The target was a DUF433 domain-containing protein from Halobacteriales.

Target sequence: MVDIVRTEGVLGGKPCLDGRRISVLRVAELVLNTGRSPEDAADQLGISLAEVHAALAYYYEHPEEMHELRRERRDLEAELRETALSPPDPVGQ

Starting antibody Fv, with VH and VL each numbered sequentially: VH: QVQLVQSGAEVKKPGASVKVSCKAFGYTFTGYLIHWVRQAPGQGLEWVGWINTYGSYTRYAQKFQGRVTMTRDTSISTAYMELSRLRSDDTAVYYCARSISNDYYGLDSWGQGTMVTVSS VL: DIQMTQSPSSVSASVGDRVTIACQASQYISYYLNWYQQRPGKAPQLLIYAADNLQSGVPSRFSGSGSGTDFTLTINSLQPEDFATYYCQQGLIAPLTFGGGTKLEIK

Computed backbone of the complex, before any changes:
């Protein structure tokens, strides 16, 4: 059984694959944002394909939580851009 | 608190194999990846690969594929790296390190290093 | 593979100076960038993870910034123990790759 858990002291309490110290958002970034297949993401992260799909299922079932977690990181990136030169947008791969 | 202790220095001839051990203390071994990183004398850091200590999954840098094998023994909290068909340019200090998080692969604890010297 | 380019390769500075070290990735790596310090004869030590997060026990004079492809390590008010080699490392995808290092020397 593949579980998504929140554990105090593990990645700031973010939703994670149980026992992996890998967040749901990390999996979503590899598959959805960088365009890697679920199989390639499994290989890159050293987890099973079932675990990748469990993380993606959680991602799609909790859109408000995912939005809030992304906003937290995006707000920091906006602050950093105000104090430094911004990098270019991602190159399509 | 967290500590990774590596086996001692090795002197090998070309064509031989070496197996370096990395024993973990002070944390739950199976909760973290173990990476291996090497550093040739006077040079920078080069990632060799990692092993998933919970399930024996491995990933190796392409240049080592076919020559490196990473294993672990969870009963003694120990990871191993074996490098075969050694060449003089494999002379380096070999470090084991664990990831603080598998989200970004920050290597938060490092062993003391094992010097492997390959000479005729 | 993602190439990591550090500059400068070496820098001379005095105690009390402010130093910046640049690191550039050949591809977008978001914030998956880590910084290490290596003193002569010692293993590297993690300073900063995920671009700008200070590792536990690291003095606040160290800071990191950047995202995407361009990153900076800043050391404010250099101390004698800060003279070492610094490496950046991307953690977005395997193989993990390191910058060539920046040697910080006392002037």
């Amino acid at each position: 059984m593949v579980d998504i858990v929140r554990t105090e002291g593990v990645l700031g309490g973010k939703p994670c694959l149980d026992g992996r110290r890998i967040s749901v958002l990390r999996v979503a970034e590899l598959v959805l944002n960088t365009g890697r297949s679920p199989e390639d993401a499994a290989d890159q992260l050293g987890i099973s394909l079932a675990e990748v799909h469990a993380a993606l299922a959680y991602y799609y079932e909790h859109p408000e939580e995912m939005h809030e977690l992304r906003r937290e990181r995006r707000d920091l990136e906006a602050e950093l851009r105000e104090t430094a030169l911004s990098p270019p947008d991602p190159v399509g791969q | 608190q967290v500590q990774l202790v590596q086996s001692g220095a090795e002197v090998k001839k070309p064509g031989a194999s070496v197996k370096v051990s990395c024993k973990a203390f002070g944390y739950t071994f199976t909760g973290y990846l173990i990476h291996w990183v090497r550093q040739a004398p006077g040079q920078g850091l080069e990632w060799v690969g990692w092993i998933n200590t919970y399930g024996s999954y491995t990933r190796y840098a392409q240049k080592f594929q076919g020559r490196v094998t990473m294993t672990r023994d969870t009963s003694i909290s120990t990871a191993y790296m074996e490098l075969s068909r050694l060449r003089s340019d494999d002379t380096a200090v070999y470090y084991c390190a664990r990831s603080i998080s598998n989200d970004y692969y920050g290597l938060d604890s490092w062993g003391q290093g094992t010097m492997v010297t390959v000479s005729s | 593979d993602i190439q990591m380019t550090q500059s400068p390769s070496s820098v001379s500075a005095s105690v009390g100076d402010r130093v910046t070290i640049a690191c550039q990735a050949s591809q977008y790596i978001s914030y998956y960038l880590n910084w290490y310090q290596q003193r002569p004869g010692k293993a590297p030590q993690l300073l900063i993870y995920a671009a700008d997060n200070l590792q536990s026990g690291v003095p606040s004079r160290f800071s990191g910034s950047g995202s995407g492809t361009d990153f900076t390590l800043t050391i404010n008010s250099l101390q004698p123990e800060d003279f070492a080699t610094y490496y950046c490392q991307q953690g977005l995808i395997a193989p993990l790759t390191f910058g060539g290092g920046t040697k910080l020397e006392i002037k």

All structures and binding outcomes here were predicted by computation, and none came from an assay.

## VH S101F

VH S101F appeared to impair predicted binding, so the starting design remained the parent. The CDR-H3 serine had only grazed target L11 and R21, and the mutant could not be placed reliably on the target. A phenyl ring may have been too bulky for that spot.

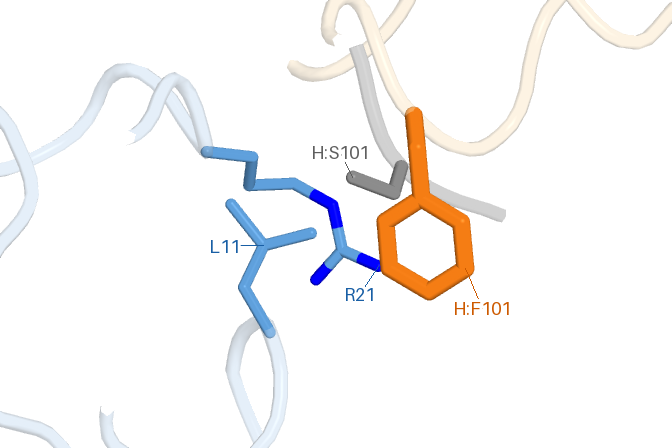
VH S101F, with the old side chain in gray, the new one in orange and target L11 and R21 in blue. In every panel, a dashed line is a polar contact in that particular model; the discussion ignores those that don't recur across predictions.

## VH G31R

The predicted effect of VH G31R on affinity was detrimental, and it was dropped. The CDR-H1 glycine had lightly touched target G19 and R21, while the mutant gave no dependable complex. Repulsion between the new arginine and target R21 was a plausible cause.

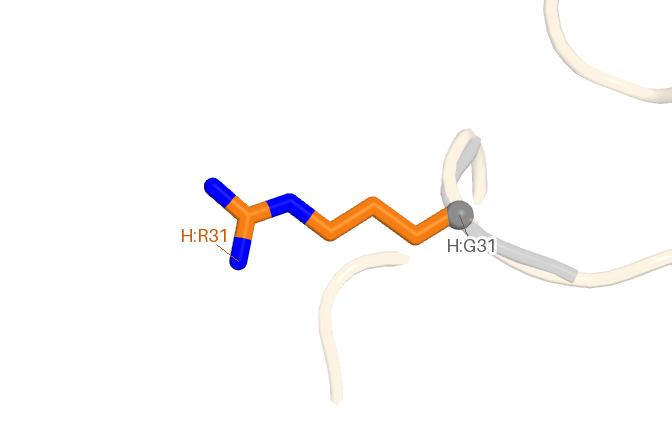
VH G31R, laid onto the parent's pose, with no target residue near enough to draw.

## VH Y105W

Relative to the parent, VH Y105W made the Fv a better predicted binder, and this mutant became the parent. The CDR-H3 tyrosine had hydrogen-bonded to the backbone of target Q44, whereas tryptophan lay against Q44 and L45. The Fv shifted, and VH Y104 gained a hydrogen bond to target K14. Burial of the broader ring may have outweighed the lost bond.

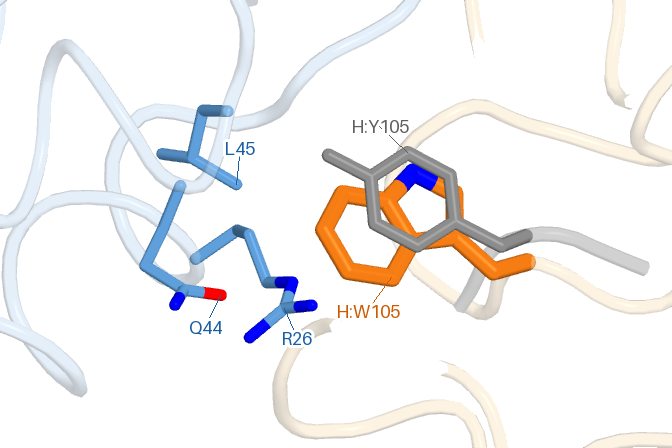
VH Y105W with target R26, Q44 and L45.

## VH Y57F

Judged against the parent, the VH Y57F mutant's modelled hold was neither firmer nor looser, and tyrosine stayed. Either ring at this CDR-H2 position rested against target G46 and I47, although the pose moved. The hydroxyl seemed to add little in this parent.

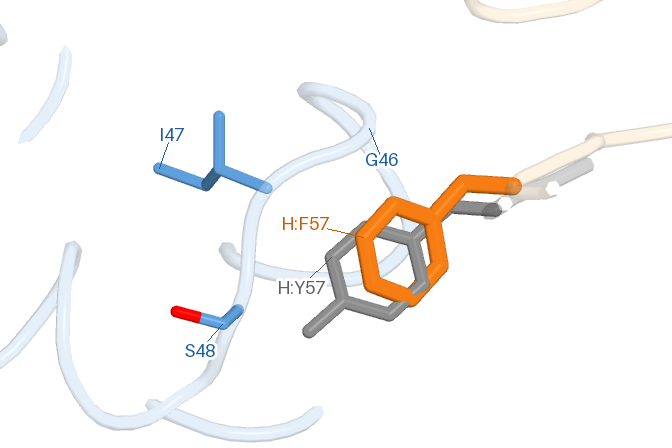
VH Y57F with target G46, I47 and S48.

## VH W105F

For the VH W105F mutant, predicted binding deteriorated sharply, so tryptophan was retained. Its indole had covered target Q44 and L45, and with phenylalanine no trustworthy pose emerged. Phenylalanine has neither tryptophan's large surface nor tyrosine's hydrogen-bonding hydroxyl, which suggested that an aromatic ring alone was not enough.

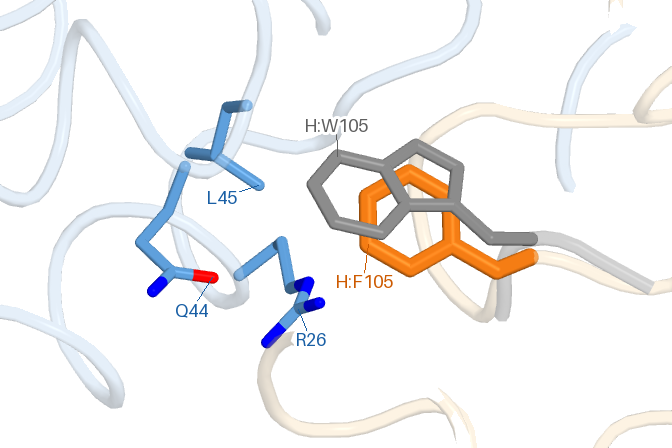
VH W105F with target R26, Q44 and L45.

## VH Y104N

Once VH Y104N was in the sequence, computed affinity was higher, and the substitution was carried forward. This CDR-H3 position traded tyrosine's hydrogen bond to target K14 for one from asparagine to target E77, on a helix. As the Fv moved, VL Y28 met target N33, while VH Y32 lost its packing against target R21, as did VL I93 against target Q44. The compact amide may have suited the site better, though the rearrangement could also have contributed.

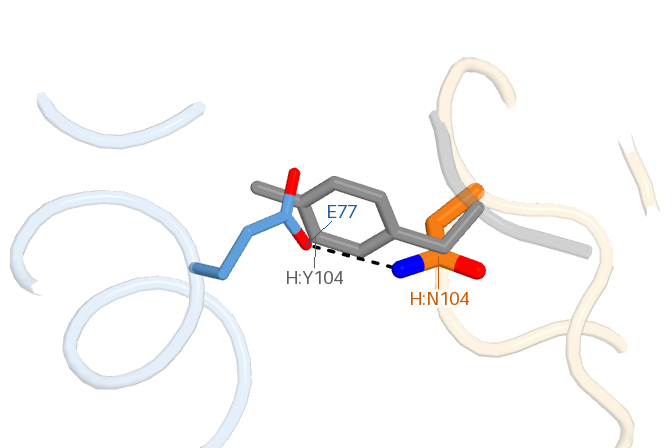
VH Y104N with target E77, the old binder laid onto the new pose.

## VH Y27I

VH Y27I appeared to have no effect on predicted binding and was not kept. Neither side chain at this CDR-H1 position made steady contact with the target. Elsewhere, VH Y32 engaged target R21 and VH W50 met target G46, while VL Y28 left target N33. These changes may have offset one another.

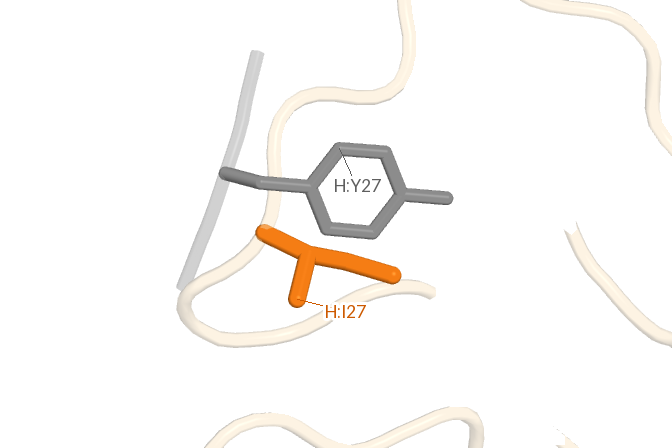
VH Y27I, the old binder laid onto the new pose, with no target residue near enough to draw.

## VH D103K

The expected effect of VH D103K on affinity was severely detrimental, and the parent stood. The CDR-H3 aspartate had nestled among target L11, I22, S23 and R26. It formed a salt bridge with target K14, hydrogen-bonded to the side chain and backbone of S23, and bonded to R26 through its own backbone. The lysine mutant had no reliable placement, probably because a longer, positive side chain faced K14 and R26.

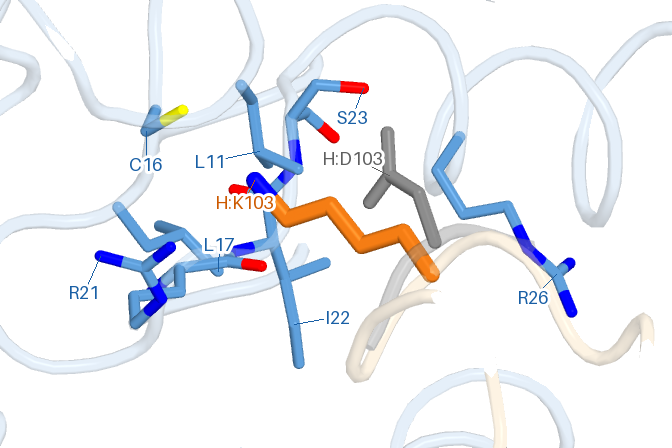
VH D103K, laid onto the parent's pose, with target residues including L11, I22, S23 and R26.

## VL Y49R

Relative to the parent, VL Y49R left the Fv an equivalent predicted binder, and it was not adopted. The framework tyrosine had leaned on target E77 and R81, whereas arginine only brushed target L80 in a shifted pose. The contacts did not explain why losing that packing cost so little.

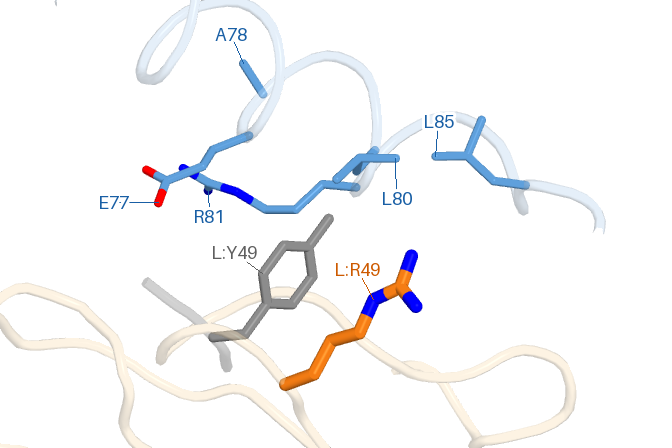
VL Y49R with target E77, A78, L80, R81 and L85.

## VH G31D

Judged against the parent, the VH G31D mutant's predicted hold was firmer, and it became the parent. Where glycine had scarcely reached target R21, aspartate lay against it and formed a salt bridge. VH N102 also gained contact with target I22, while VL Y28 left target N33 and VL S30 lost its hydrogen bond to target E29. Charge pairing with R21 would account for both this result and the poorer one with arginine.

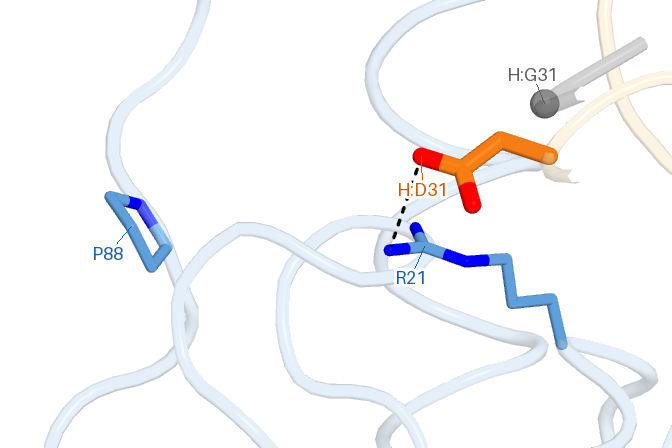
VH G31D with target R21 and P88.

## VH D103S

For the VH D103S mutant, binding was predicted to deteriorate, so aspartate stayed. Serine kept the hydrogen bond to the backbone of target S23 and the contacts with R26. It lost the target K14 salt bridge, the bond to the S23 side chain and the packing against L11 and I22. The pose shifted, bringing VL Y28 to target N33 and VL S30 to target E29, but these gains apparently could not replace the carboxylate.

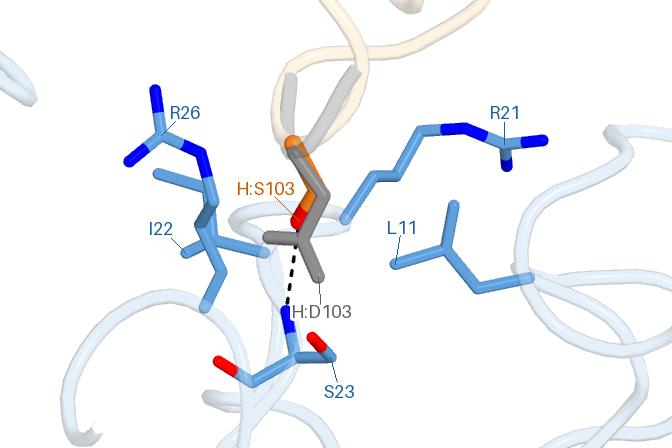
VH D103S with target L11, R21, I22, S23 and R26, the old binder laid onto the new pose.

## VL A51W

Once VL A51W was in the sequence, modelled affinity was lower, and the mutant was set aside. The CDR-L2 alanine had skimmed target R73 and E77. Tryptophan pressed against E77, but VH D103 lost its salt bridge with target K14. The added bulk may have disturbed a more valuable interaction than it supplied.

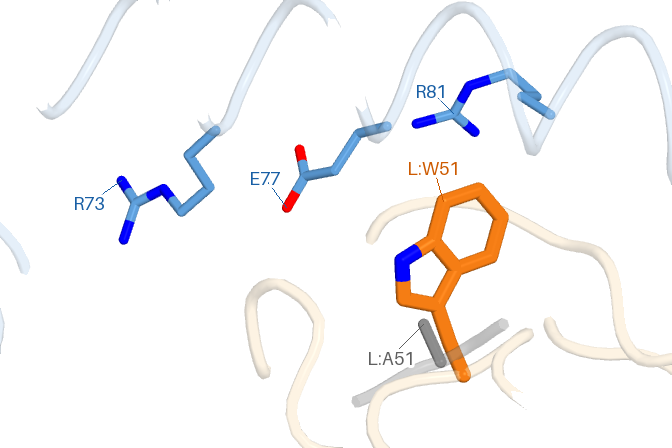
VL A51W with target R73, E77 and R81.

## VL G91E

VL G91E appeared to impair predicted binding severely, and glycine was retained. In the parent, this CDR-L3 residue made only glancing contact with target R26. Although glutamate could in principle pair with arginine, the mutant yielded no convincing complex. There may have been no room for its side chain, or the loop may have needed glycine's flexibility.

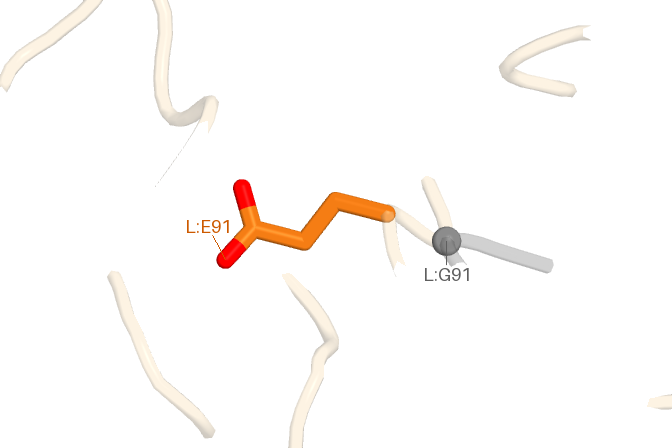
VL G91E, with no target residue near enough to draw.

## VH D103L

The computed effect of VH D103L on affinity was strongly detrimental, and it was discarded. Leucine is close to aspartate in size, but its side chain could not reproduce the bonds to target K14 and S23, and the mutant's pose was uncertain. Together with the lysine result and the milder loss with serine, this suggested a site suited to a short, polar and preferably negative group.

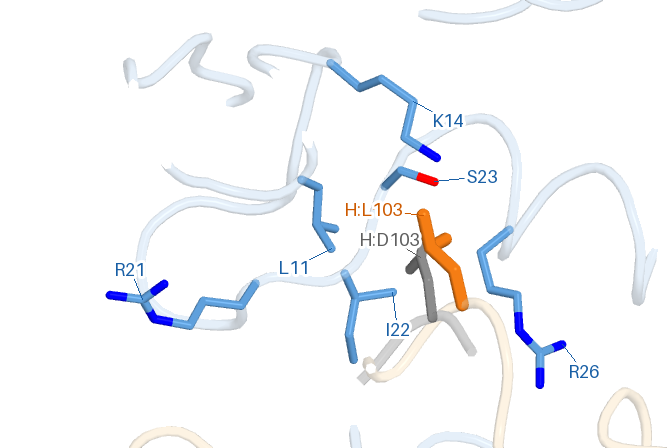
VH D103L, laid onto the parent's pose, with target L11, K14, R21, I22, S23 and R26.

## VH R59T

Relative to the parent, VH R59T made the Fv a far poorer predicted binder, so arginine stayed. This CDR-H2 residue had formed a salt bridge with target D43 and lain along Q44, while threonine hardly reached either. In the shifted pose, VH W105 met target R26, VL Y32 hydrogen-bonded to target E29 and VL L92 touched target T34. Arginine's reach and charge seemed to matter more than these additions.

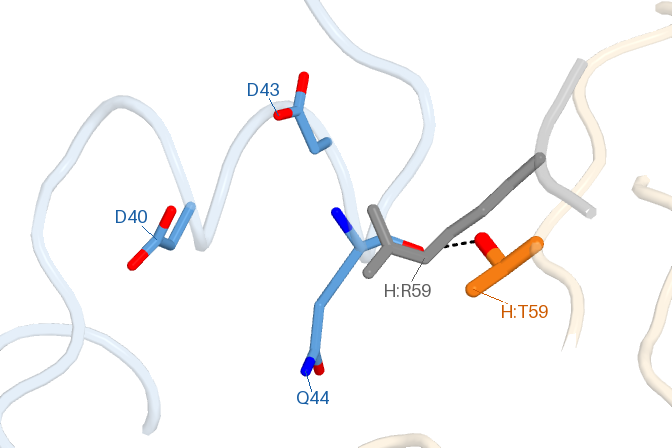
VH R59T with target D40, D43 and Q44.

## VH G55D

Judged against the parent, the VH G55D mutant's modelled hold was firmer, and the substitution was kept. The CDR-H2 glycine had made no lasting target contact, whereas aspartate formed a salt bridge with target R20. The pose shifted, and VH Y57 gained hydrogen bonds to the side chain and backbone of target D43. Both the charge pair and the neighbouring bonds may have helped.

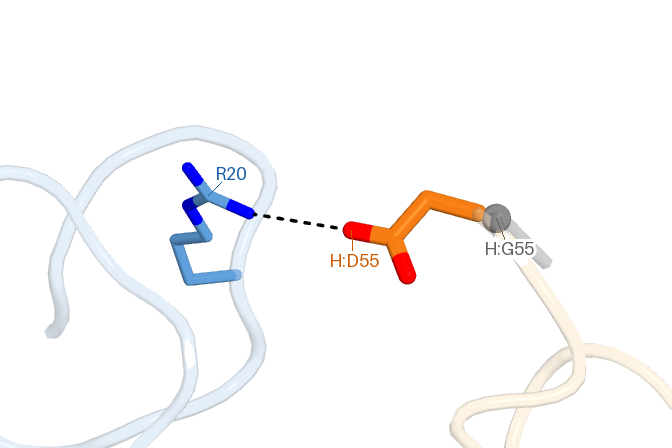
VH G55D with target R20, the old binder laid onto the new pose.

## Best design and target preferences

The best design carried VH G31D, G55D, Y104N and Y105W. It was predicted to bind far better than the starting Fv, and its interface was modelled with confidence.

Final sequence: VH: QVQLVQSGAEVKKPGASVKVSCKAFGYTFTDYLIHWVRQAPGQGLEWVGWINTYDSYTRYAQKFQGRVTMTRDTSISTAYMELSRLRSDDTAVYYCARSISNDNWGLDSWGQGTMVTVSS VL: DIQMTQSPSSVSASVGDRVTIACQASQYISYYLNWYQQRPGKAPQLLIYAADNLQSGVPSRFSGSGSGTDFTLTINSLQPEDFATYYCQQGLIAPLTFGGGTKLEIK

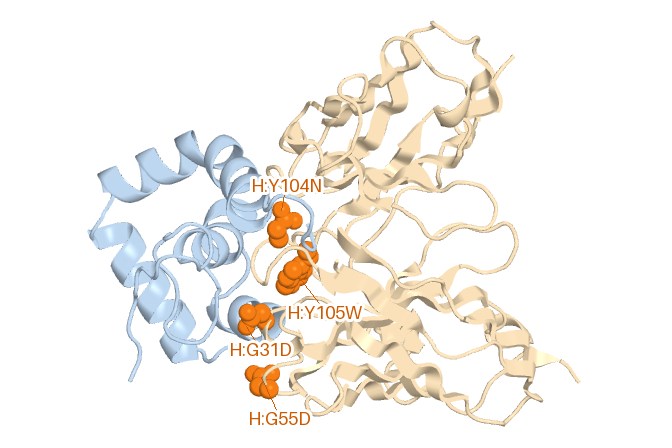
The whole final complex, with the target in pale blue, the binder in pale orange and side chains that differ from the start as orange spheres.

The predictions favored charges matched to the target's loops: aspartates at VH 31, 55 and 103, facing target R21, R20 and K14 respectively. At the helical stretch from target D43 to L45, they favored a long, positive arginine at VH 59 and a broad tryptophan at VH 105. At VH 104, a small amide reaching target E77 was preferred to tyrosine.

VL supported this core, with the backbones of VL G91 and L92 hydrogen-bonding to target R26 and VL Y32 resting against target R26 and E29. VH 27, VH 57 and VL 49 each tolerated the substitution tried, although VH Y57F was assessed before that tyrosine gained its bonds to target D43.

The predictions argued against positive charge at VH 31, any of the replacements tried for VH D103, threonine at VH 59 and phenylalanine at VH 105. They also favored keeping VH 101, VL 51 and VL 91 small, since the larger side chain tried at each lowered expected binding.